# A nanobody against the Staufen DRBM domain

The target is a double-stranded RNA-binding (DRBM) domain of the Drosophila melanogaster maternal effect protein Staufen. The site, where β-strands run beside the end of a helix, mixes small residues, leucines and charged side chains. A binder has to cover the nonpolar surface while compensating the polar groups for the water they lose.

Target sequence: NPITKLIQLQQTRKEKEPIFELIAKNGNETARRREFVMEVSASGSTARGTGNSKKLAKRNAAQALFELLEA

Starting nanobody (VHH, 124 residues): QVQLVESGGGLVQAGGSLRLSCAASGFTSSTYTMAWFRRAPGKEREFVAAINSRNGTEYYTDSVKGRFTISRDHAKNTVSLQMNSLRPEDTAVYYCARISAGKLRRRERFIKYWGQGTRVTVSA

Predicted structure:
């Protein structure tokens, strides 16, 4: 679970918890395909993830920021 | 032979916008990360933004969050950086970088492929 991994990384490093924000929802009520864009910030860095649900976008954003903080 | 070519730099007043582009050629891998770095006078290159070729994941340093947007054009093999609400502290030479295998690297010593840079000057 990328969200849990990111939170645990911040706790281990004694850094502030990640902050998530939904920044876009693409598509309309009749769209066959919807896209959510979630942004997450921590430790001076930010990453975005997308998905066809808010939950998936949040998980993808968390995975991306986890990778960036370990890079 | 591989090549990265930046364009779009220039002089702009604070609050203005610029769009940088990076054209890549000669690379054979379809899995990579393209990144923008910048070097302000008297400083080392610092990470600005990156995008993963496979899944489109975007990464930003916090100082540009909400103002800069990285994007890529699959058809033209280019990556762009839209820079809005520019500030004098954004003044720098901006470099395009390519990281093989889709990995993300923020430390200059781990990055093999660089463009020559495009100058951005933001006046007060």
């Amino acid at each position: 679970n990328p969200i849990t991994k990111l939170i645990q990384l911040q706790q281990t490093r004694k850094e502030k918890e990640p902050i998530f924000e939904l920044i876009a929802k693409n598509g309309n009520e009749t769209a066959r395909r919807r896209e959510f864009v979630m942004e997450v910030s921590a430790s001076g860095s930010t990453a975005r993830g997308t998905g066809n649900s808010k939950k998936l976008a949040k998980r993808n954003a968390a995975q991306a920021l986890f990778e960036l903080l370990e890079a | 032979q591989v090549q990265l070519v930046e364009s779009g730099g220039g002089l702009v007043q604070a609050g203005g916008s610029l769009r940088l582009s990076c054209a890549a050629s000669g690379f054979t891998s379809s899995t990579y990360t393209m990144a923008w770095f910048r070097r302000a006078p008297g400083k080392e290159r610092e990470f600005v933004a990156a995008i993963n070729s496979r899944n489109g994941t975007e990464y930003y340093t916090d100082s540009v969050k909400g103002r800069f947007t990285i994007s890529r054009d699959h058809a033209k093999n280019t990556v762009s950086l839209q820079m809005n609400s520019l500030r004098p502290e954004d003044t720098a030479v901006y470099y395009c970088a390519r990281i093989s295998a889709g990995k993300l690297r923020r430390r200059e010593r781990f990055i093999k492929y660089w463009g020559q840079g495009t100058r951005v000057t933001v006046s007060a």

All structures and binding outcomes here come from computation, and none has been measured. Numbering runs sequentially along each chain, with no antibody scheme applied. Target residues are labelled as such, and all others belong to the binder. Each candidate is built on the best design so far, called the parent sequence.

## The CDR2 and CDR3 loops

Under Glu58Thr in CDR2 and Arg106His in CDR3, the predicted affinity of this binder moves downward. Both mutations replace a charged side chain with a shorter, largely neutral one. Neither this candidate nor the starting design can be placed reliably on the target, so contacts offer no explanation. The starting design stays.

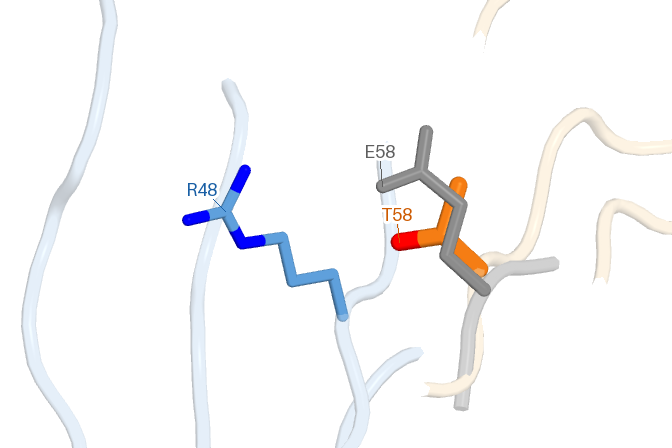
Glu58Thr is shown near target Arg48, with the old side chain in gray, the new one in orange and the target in blue. In every panel, a dashed line is a polar contact in that particular model; the discussion ignores those that don't recur across predictions.

Thr57Asp, compared with the parent sequence, is predicted to reduce affinity for the target, though with some doubt. It adds a negative charge to CDR2, but the binding geometry remains unresolved and the mutation is dropped.

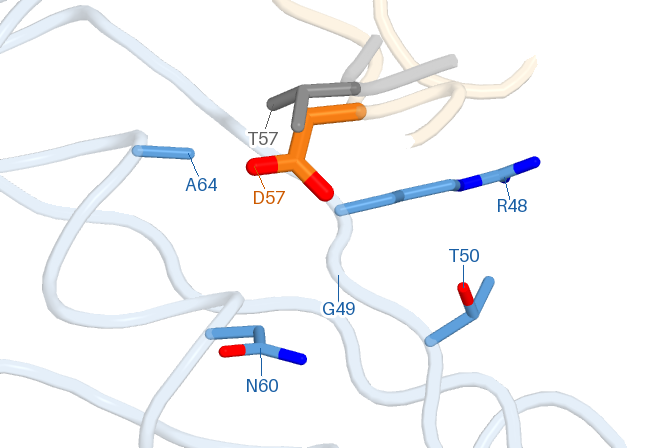
Thr57Asp is shown with target Arg48, Thr50, Asn60 and Ala64.

Here's my read on Leu104Met: a predicted gain in affinity. The binder now takes a defined position, with Met104 in CDR3 resting against target Glu67 and Leu68 and hydrogen bonding through its backbone to that glutamate. Flexible, unbranched methionine may fit the helix surface more easily than leucine. This candidate becomes the parent sequence.

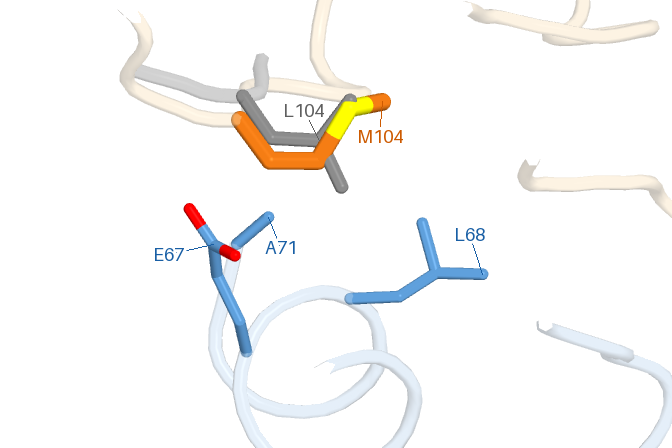
Leu104Met is shown with target Glu67, Leu68 and Ala71.

Note re Thr33Val in CDR1 with Ile99Lys, Gly102Leu and Ile111Leu in CDR3: the set greatly improves modelled affinity. None of the new side chains holds a steady contact, although Gly102 grazes target Glu67 in the parent. Elsewhere, Tyr59 gains packing against target Ala47, and Lys103 settles against target Glu67 and forms a salt bridge with target Glu70. Hydrogen bonds disappear from Tyr59 to target Glu67 and from Arg106 to the backbone of target Leu68 and Leu69. The mutations may act by reshaping the loops, and none can be credited alone. All four are carried forward.

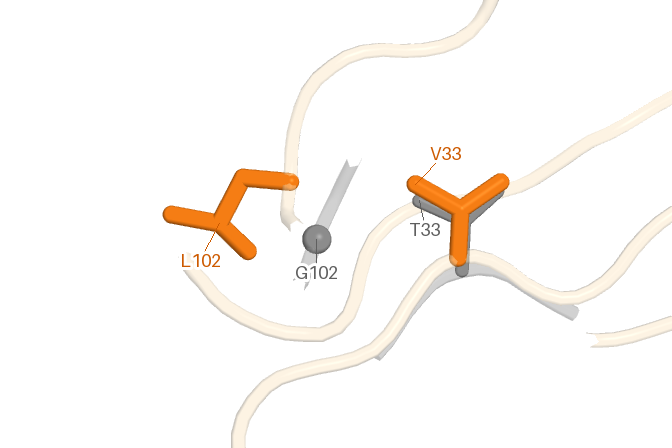
Gly102Leu and Thr33Val are shown, with no target residue close enough to draw.

Under Ala101Ser and Lys112Asp, computed affinity hardly moves. Neither CDR3 position engages the target before or after. Arg107 gains contact with target Ala71, perhaps offsetting the loss of the Lys103 salt bridge and Arg105 packing at target Glu70. The parent sequence is retained.

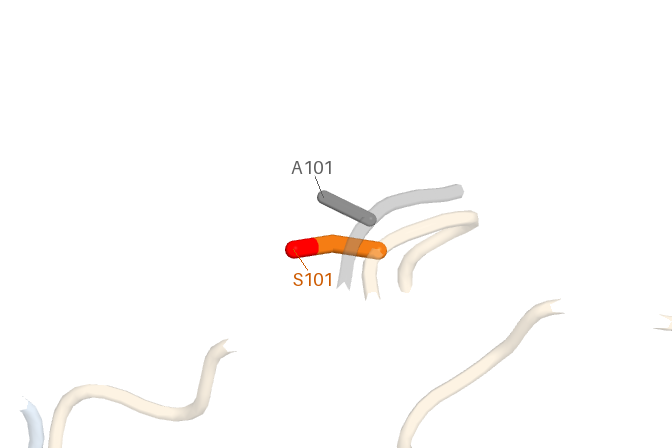
Ala101Ser is shown, with no target residue nearby.

The combination of Arg54Asn, Gly56Asp, Lys103Arg and Leu111Ile, compared with the parent sequence, is predicted to reduce affinity sharply. Arg103 keeps lysine's contacts with target Glu67 and Glu70, while positions 54 and 56 in CDR2 and 111 in CDR3 have no lasting contact either way. Glu58 gains packing against target Arg48, Arg109 bonds to the backbone of target Ala71, and Arg105 loses its packing against target Glu70. These shifts do not explain so large a loss, and the set is dropped.

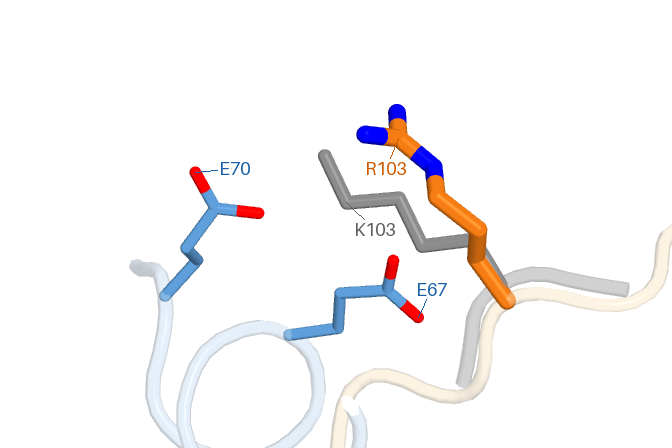
Lys103Arg is shown with target Glu67 and Glu70.

## Where strand meets helix

My read on Thr57Ile is a loss in predicted affinity. Threonine only brushes target Arg48 and Ala64, whereas the larger isoleucine sits against that alanine. Glu58 adds packing at target Arg48, and Arg107 pairs with target Glu70, where the Lys103 salt bridge and Arg105 packing are lost. Framework Thr61 also loses its hydrogen bond to the backbone of target Gly44. The extra bulk may shift how the binder sits, and Thr57 stays.

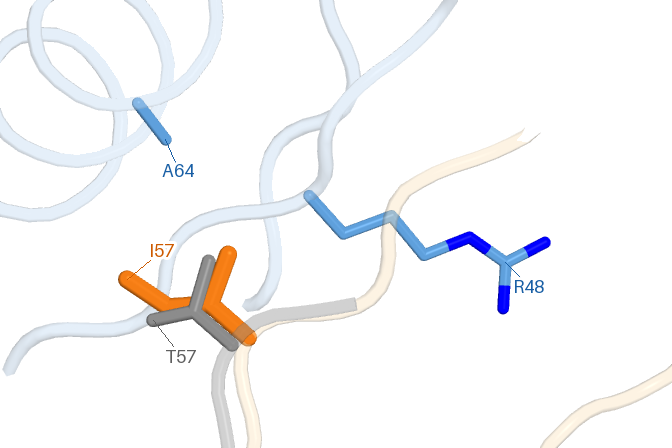
Thr57Ile is shown with target Arg48 and Ala64.

Note re Tyr59Trp in CDR2 and Arg105Met in CDR3: the pair weakens modelled affinity. Tryptophan covers target Ala47, Ala64 and Leu68 as tyrosine does, and adds a hydrogen bond to the backbone of target Ala64. Met105 lies against target Ala71 and gives up arginine's salt bridge with target Glu70. Arg107 gains a hydrogen bond to the target backbone, while Thr61 and Arg106 each lose one. Either the larger ring or the missing charge could be responsible, and neither mutation is kept.

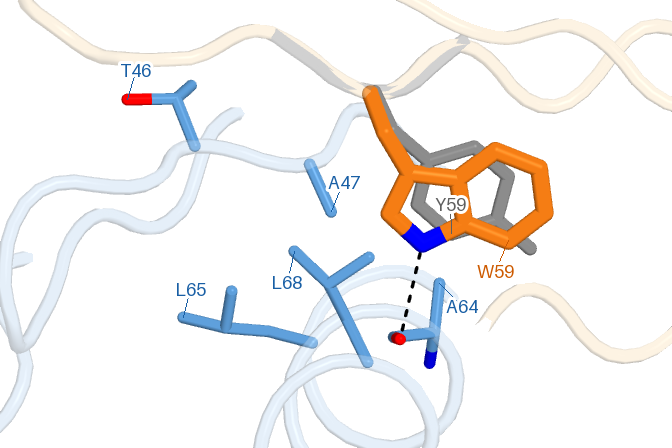
Tyr59Trp is shown with target Ala47, Ala64 and Leu68.

Under Arg54Asn, Ala101Ser, Lys103Arg and Leu111Ile, expected affinity moves steeply downward. Only position 103 touches the target steadily, and its contacts are unchanged. Glu58 again gains packing and Arg105 loses it, which explains little. The recurrence of Arg54Asn, Lys103Arg and Leu111Ile in two large losses suggests a cause within that trio, without identifying it. The parent sequence stands.

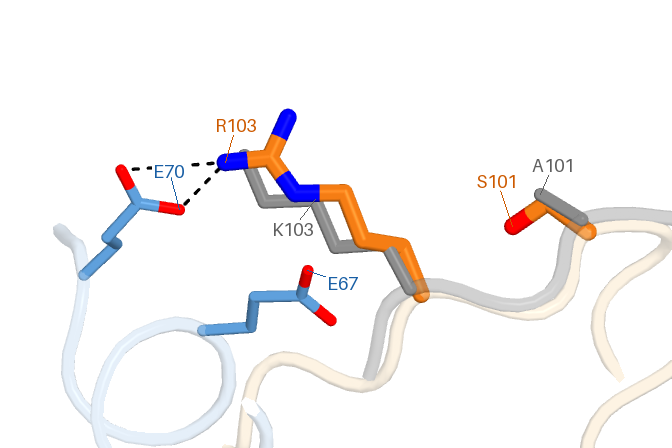
Lys103Arg and Ala101Ser are shown with target Glu67 and Glu70.

## The helix end and the surrounding loops

Arg106Trp, compared with the parent sequence, is predicted to reduce affinity severely. Arg106 hydrogen bonds to target Ser45 and the backbone of target Ser43, lies across target Leu68 and Leu69, and pairs backbone to backbone with target Leu68. With tryptophan, no reliable complex emerges. A rigid ring presumably cannot replace a flexible hydrocarbon stem tipped with hydrogen bond donors, and arginine stays.

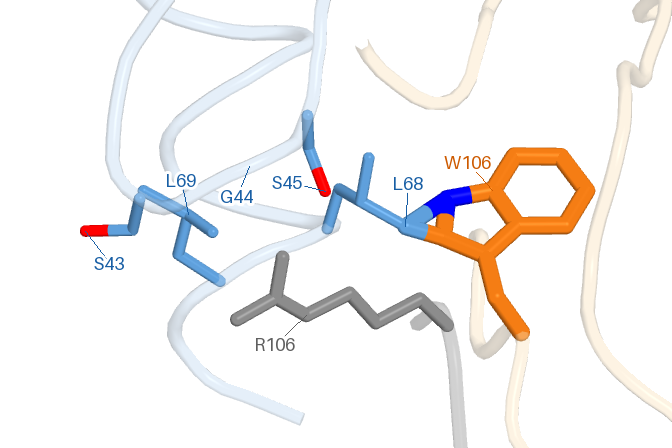
Arg106Trp is shown with target Ser43, Ser45, Leu68 and Leu69.

Here's my read on Thr31Ser: no real difference in predicted affinity. Removing a methyl group from this CDR1 position, which has no steady target contact in either form, seems to matter little, although Arg105 loses its packing against target Glu70. The mutation is not adopted.

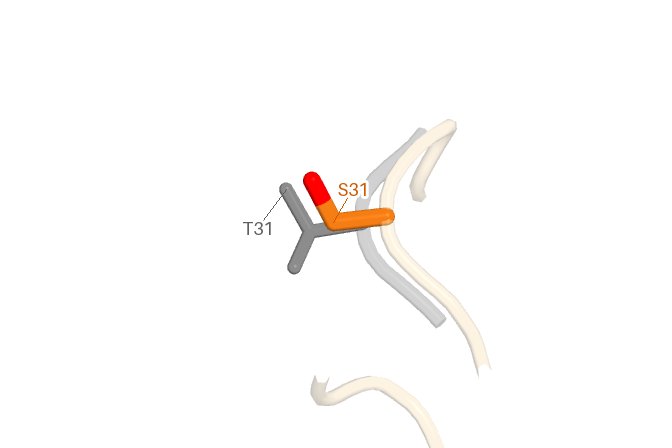
Thr31Ser is shown, with no target residue in range.

Note re Tyr59Ile and Arg105Asn: together they greatly weaken computed affinity. They remove the ring that spans target Ala47, Ala64 and Leu68 and the charge that pairs with target Glu70. The binder no longer docks convincingly, and either loss could contribute. The candidate is set aside.

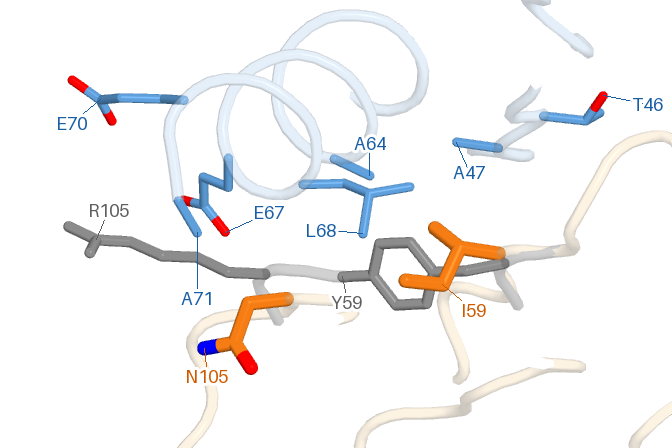
Tyr59Ile and Arg105Asn are shown with target Ala47, Ala64, Leu68 and Glu70.

Under Thr57Asp and Met104His, modelled affinity falls a long way. In the parent, Met104 meets target Leu68 through both packing and a backbone hydrogen bond, while the candidate has no dependable placement. A polar imidazole may suit that leucine poorly, but Thr57Asp is already suspect on its own. Neither is kept.

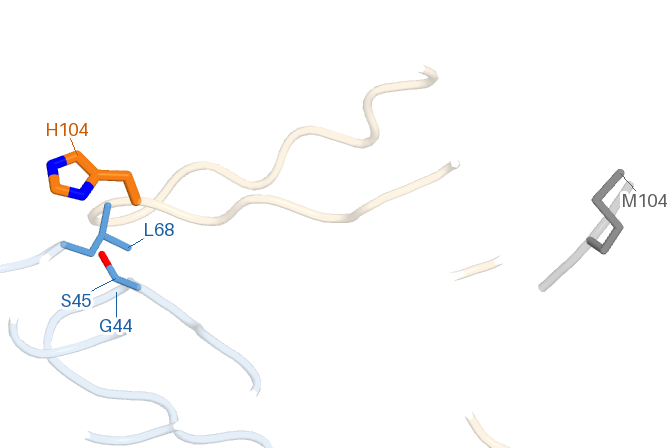
Met104His is shown with target Gly44, Ser45 and Leu68, the old binder overlaid on the new pose.

The set Tyr59Trp, Arg105Leu, Arg106His and Arg109Phe, compared with the parent sequence, is predicted to reduce affinity heavily. CDR3 gives up the Arg105 salt bridge, the Arg106 side-chain hydrogen bonds and an arginine at 109 that skims target Ala71. The complex becomes ill defined. The earlier result at 106 makes that position a plausible contributor, though nothing here isolates it. The set is discarded.

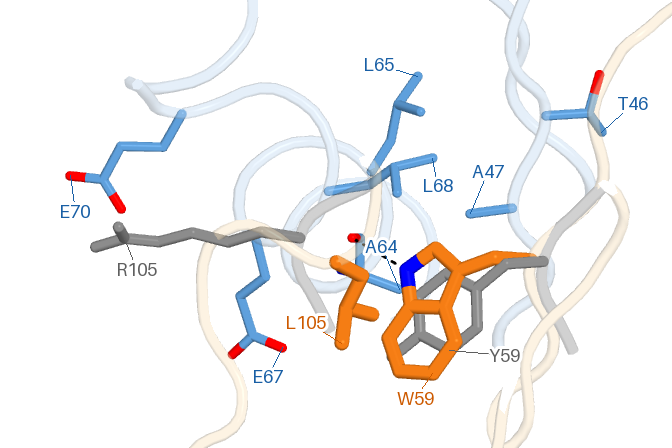
Tyr59Trp and Arg105Leu are shown with target Ala47, Ala64, Leu68 and Glu70.

## The interface rim and the strand edge

My read on Gly56Asp in CDR2 with Ser100Asp in CDR3 is a gain in predicted affinity. Neither position contacts the target steadily, before or after. Glu58 gains packing against target Arg48 and Arg105 loses it at target Glu70, but the same exchange occurs in losing candidates, so contacts do not explain the gain. The aspartates might stabilize the loops, perhaps by tempering the strong positive charge of CDR3. Both enter the parent sequence.

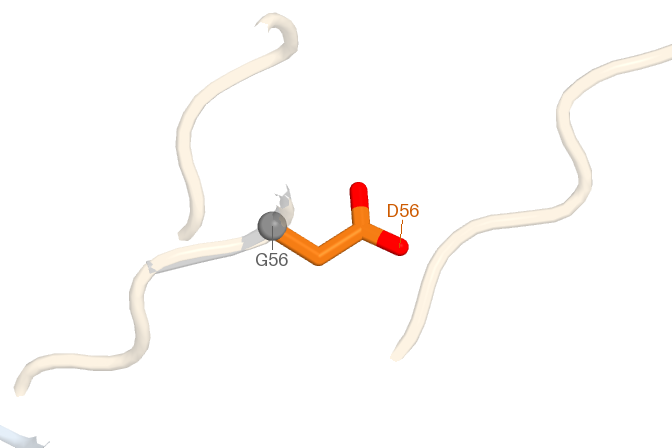
Gly56Asp is shown, with no target residue near enough to draw.

Note re Ala101Ser, now alone: it slightly weakens expected affinity. The added hydroxyl finds no steady partner on the target, and Thr61 loses its bond to the backbone of target Gly44. The effect is presumably indirect, and alanine stays.

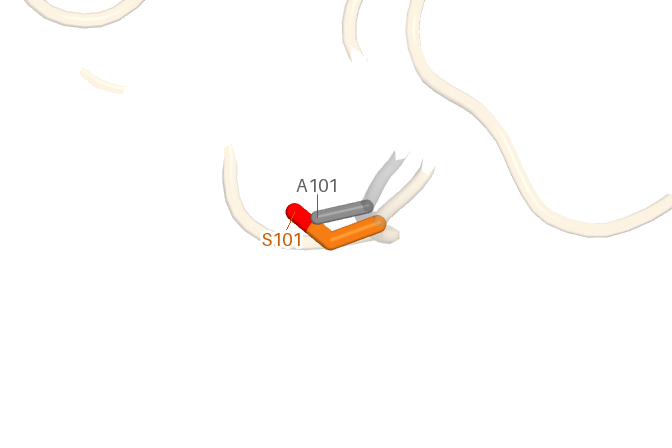
Ala101Ser is shown, with no target residue close by.

Under Thr57Val, Glu58Leu, Met104Leu and Phe110Tyr, predicted affinity moves far downward. Val57 remains as marginal a contact as threonine. Leu58 keeps the backbone bond and packing with target Arg48 but cannot form glutamate's salt bridge. Leu104 still touches target Leu68 but loses the backbone bond, and Tyr110 in CDR3 trades packing against target Ala71 for a hydrogen bond to its backbone. Framework Phe47 leaves target Leu68 and the Lys103 salt bridge breaks, while Arg105 gains contacts with target Glu70 and Ala71. Several losses may add up here, and the parent sequence is kept.

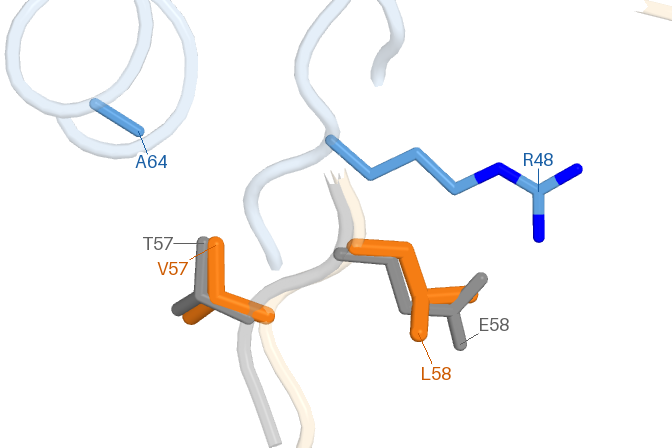
Glu58Leu and Thr57Val are shown with target Arg48 and Ala64.

The candidate with Thr57Val, Glu58Thr, Arg106His and Arg109Lys, compared with the parent sequence, is predicted to lose a great deal of affinity. No trustworthy binding geometry remains. Positions 57 and 109 make only glancing contacts in the parent, so the missing Glu58 charge and Arg106 side chain are the likelier causes. Nothing is carried forward.

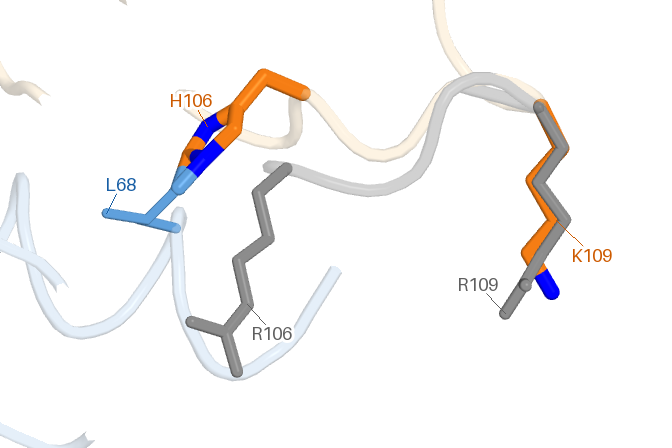
Arg106His and Arg109Lys are shown with target Leu68, the old binder overlaid on the new pose.

Here's my read on Glu58Met with Arg106Tyr: a large loss in computed affinity, again with no well-defined complex. Methionine offers target Arg48 no countercharge, and tyrosine probably cannot reproduce arginine's bonds to target Ser43 and Ser45. The two effects cannot be separated, and both mutations are dropped.

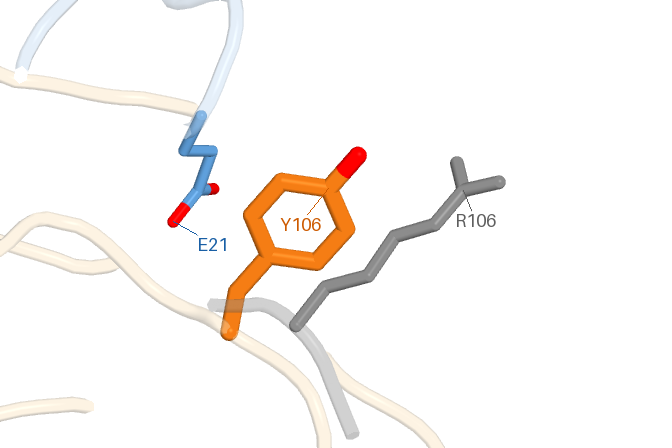
Arg106Tyr is shown with target Glu21, the old binder overlaid on the new pose.

## The whole interface

The best design carries Thr33Val, Gly56Asp, Ile99Lys, Ser100Asp, Gly102Leu, Leu104Met and Ile111Leu. It is predicted to bind far better than the starting nanobody, and its interface is modelled with confidence.

Final sequence: QVQLVESGGGLVQAGGSLRLSCAASGFTSSTYVMAWFRRAPGKEREFVAAINSRNDTEYYTDSVKGRFTISRDHAKNTVSLQMNSLRPEDTAVYYCARKDALKMRRRERFLKYWGQGTRVTVSA

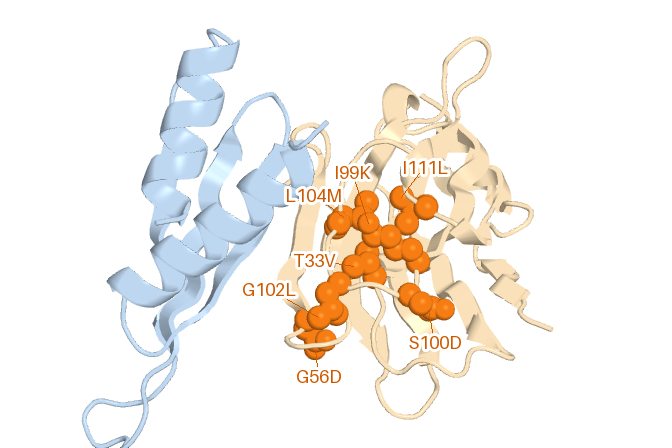
The final complex is shown with the target in pale blue, the binder in pale orange and the side chains that differ from the start as orange spheres.

Along the target strand, the predictions favor backbone pairing supported by complementary charge. Glu58, Tyr60 and Asp62 pair with the backbone of target Arg48, Thr46 and Gly44, respectively, and Thr61 also bonds to that glycine. Glu58 forms a salt bridge with target Arg48, as framework Lys65 does with target Glu39. The framework contacts are untested by mutation.

At the helix, they favor covering target Leu68 with Phe47, Tyr59, a flexible methionine at 104 and the stem of Arg106, whose polar tip reaches target Ser43 and Ser45. Lys103 and Arg105 supply positive charge near target Glu70, and Phe110 covers target Ala71. Single mutations support methionine at 104, arginine at 106 and threonine at 57, while the case for an acid at 58 and tyrosine at 59 rests on combined changes.

The predictions disfavor rings at 106, isoleucine and probably aspartate at 57, and combinations that remove the charge at 58 or 105. They also favor attention to loop positions outside the contact surface, since the largest modelled gain comes from mutations whose new side chains make no steady contact with the target.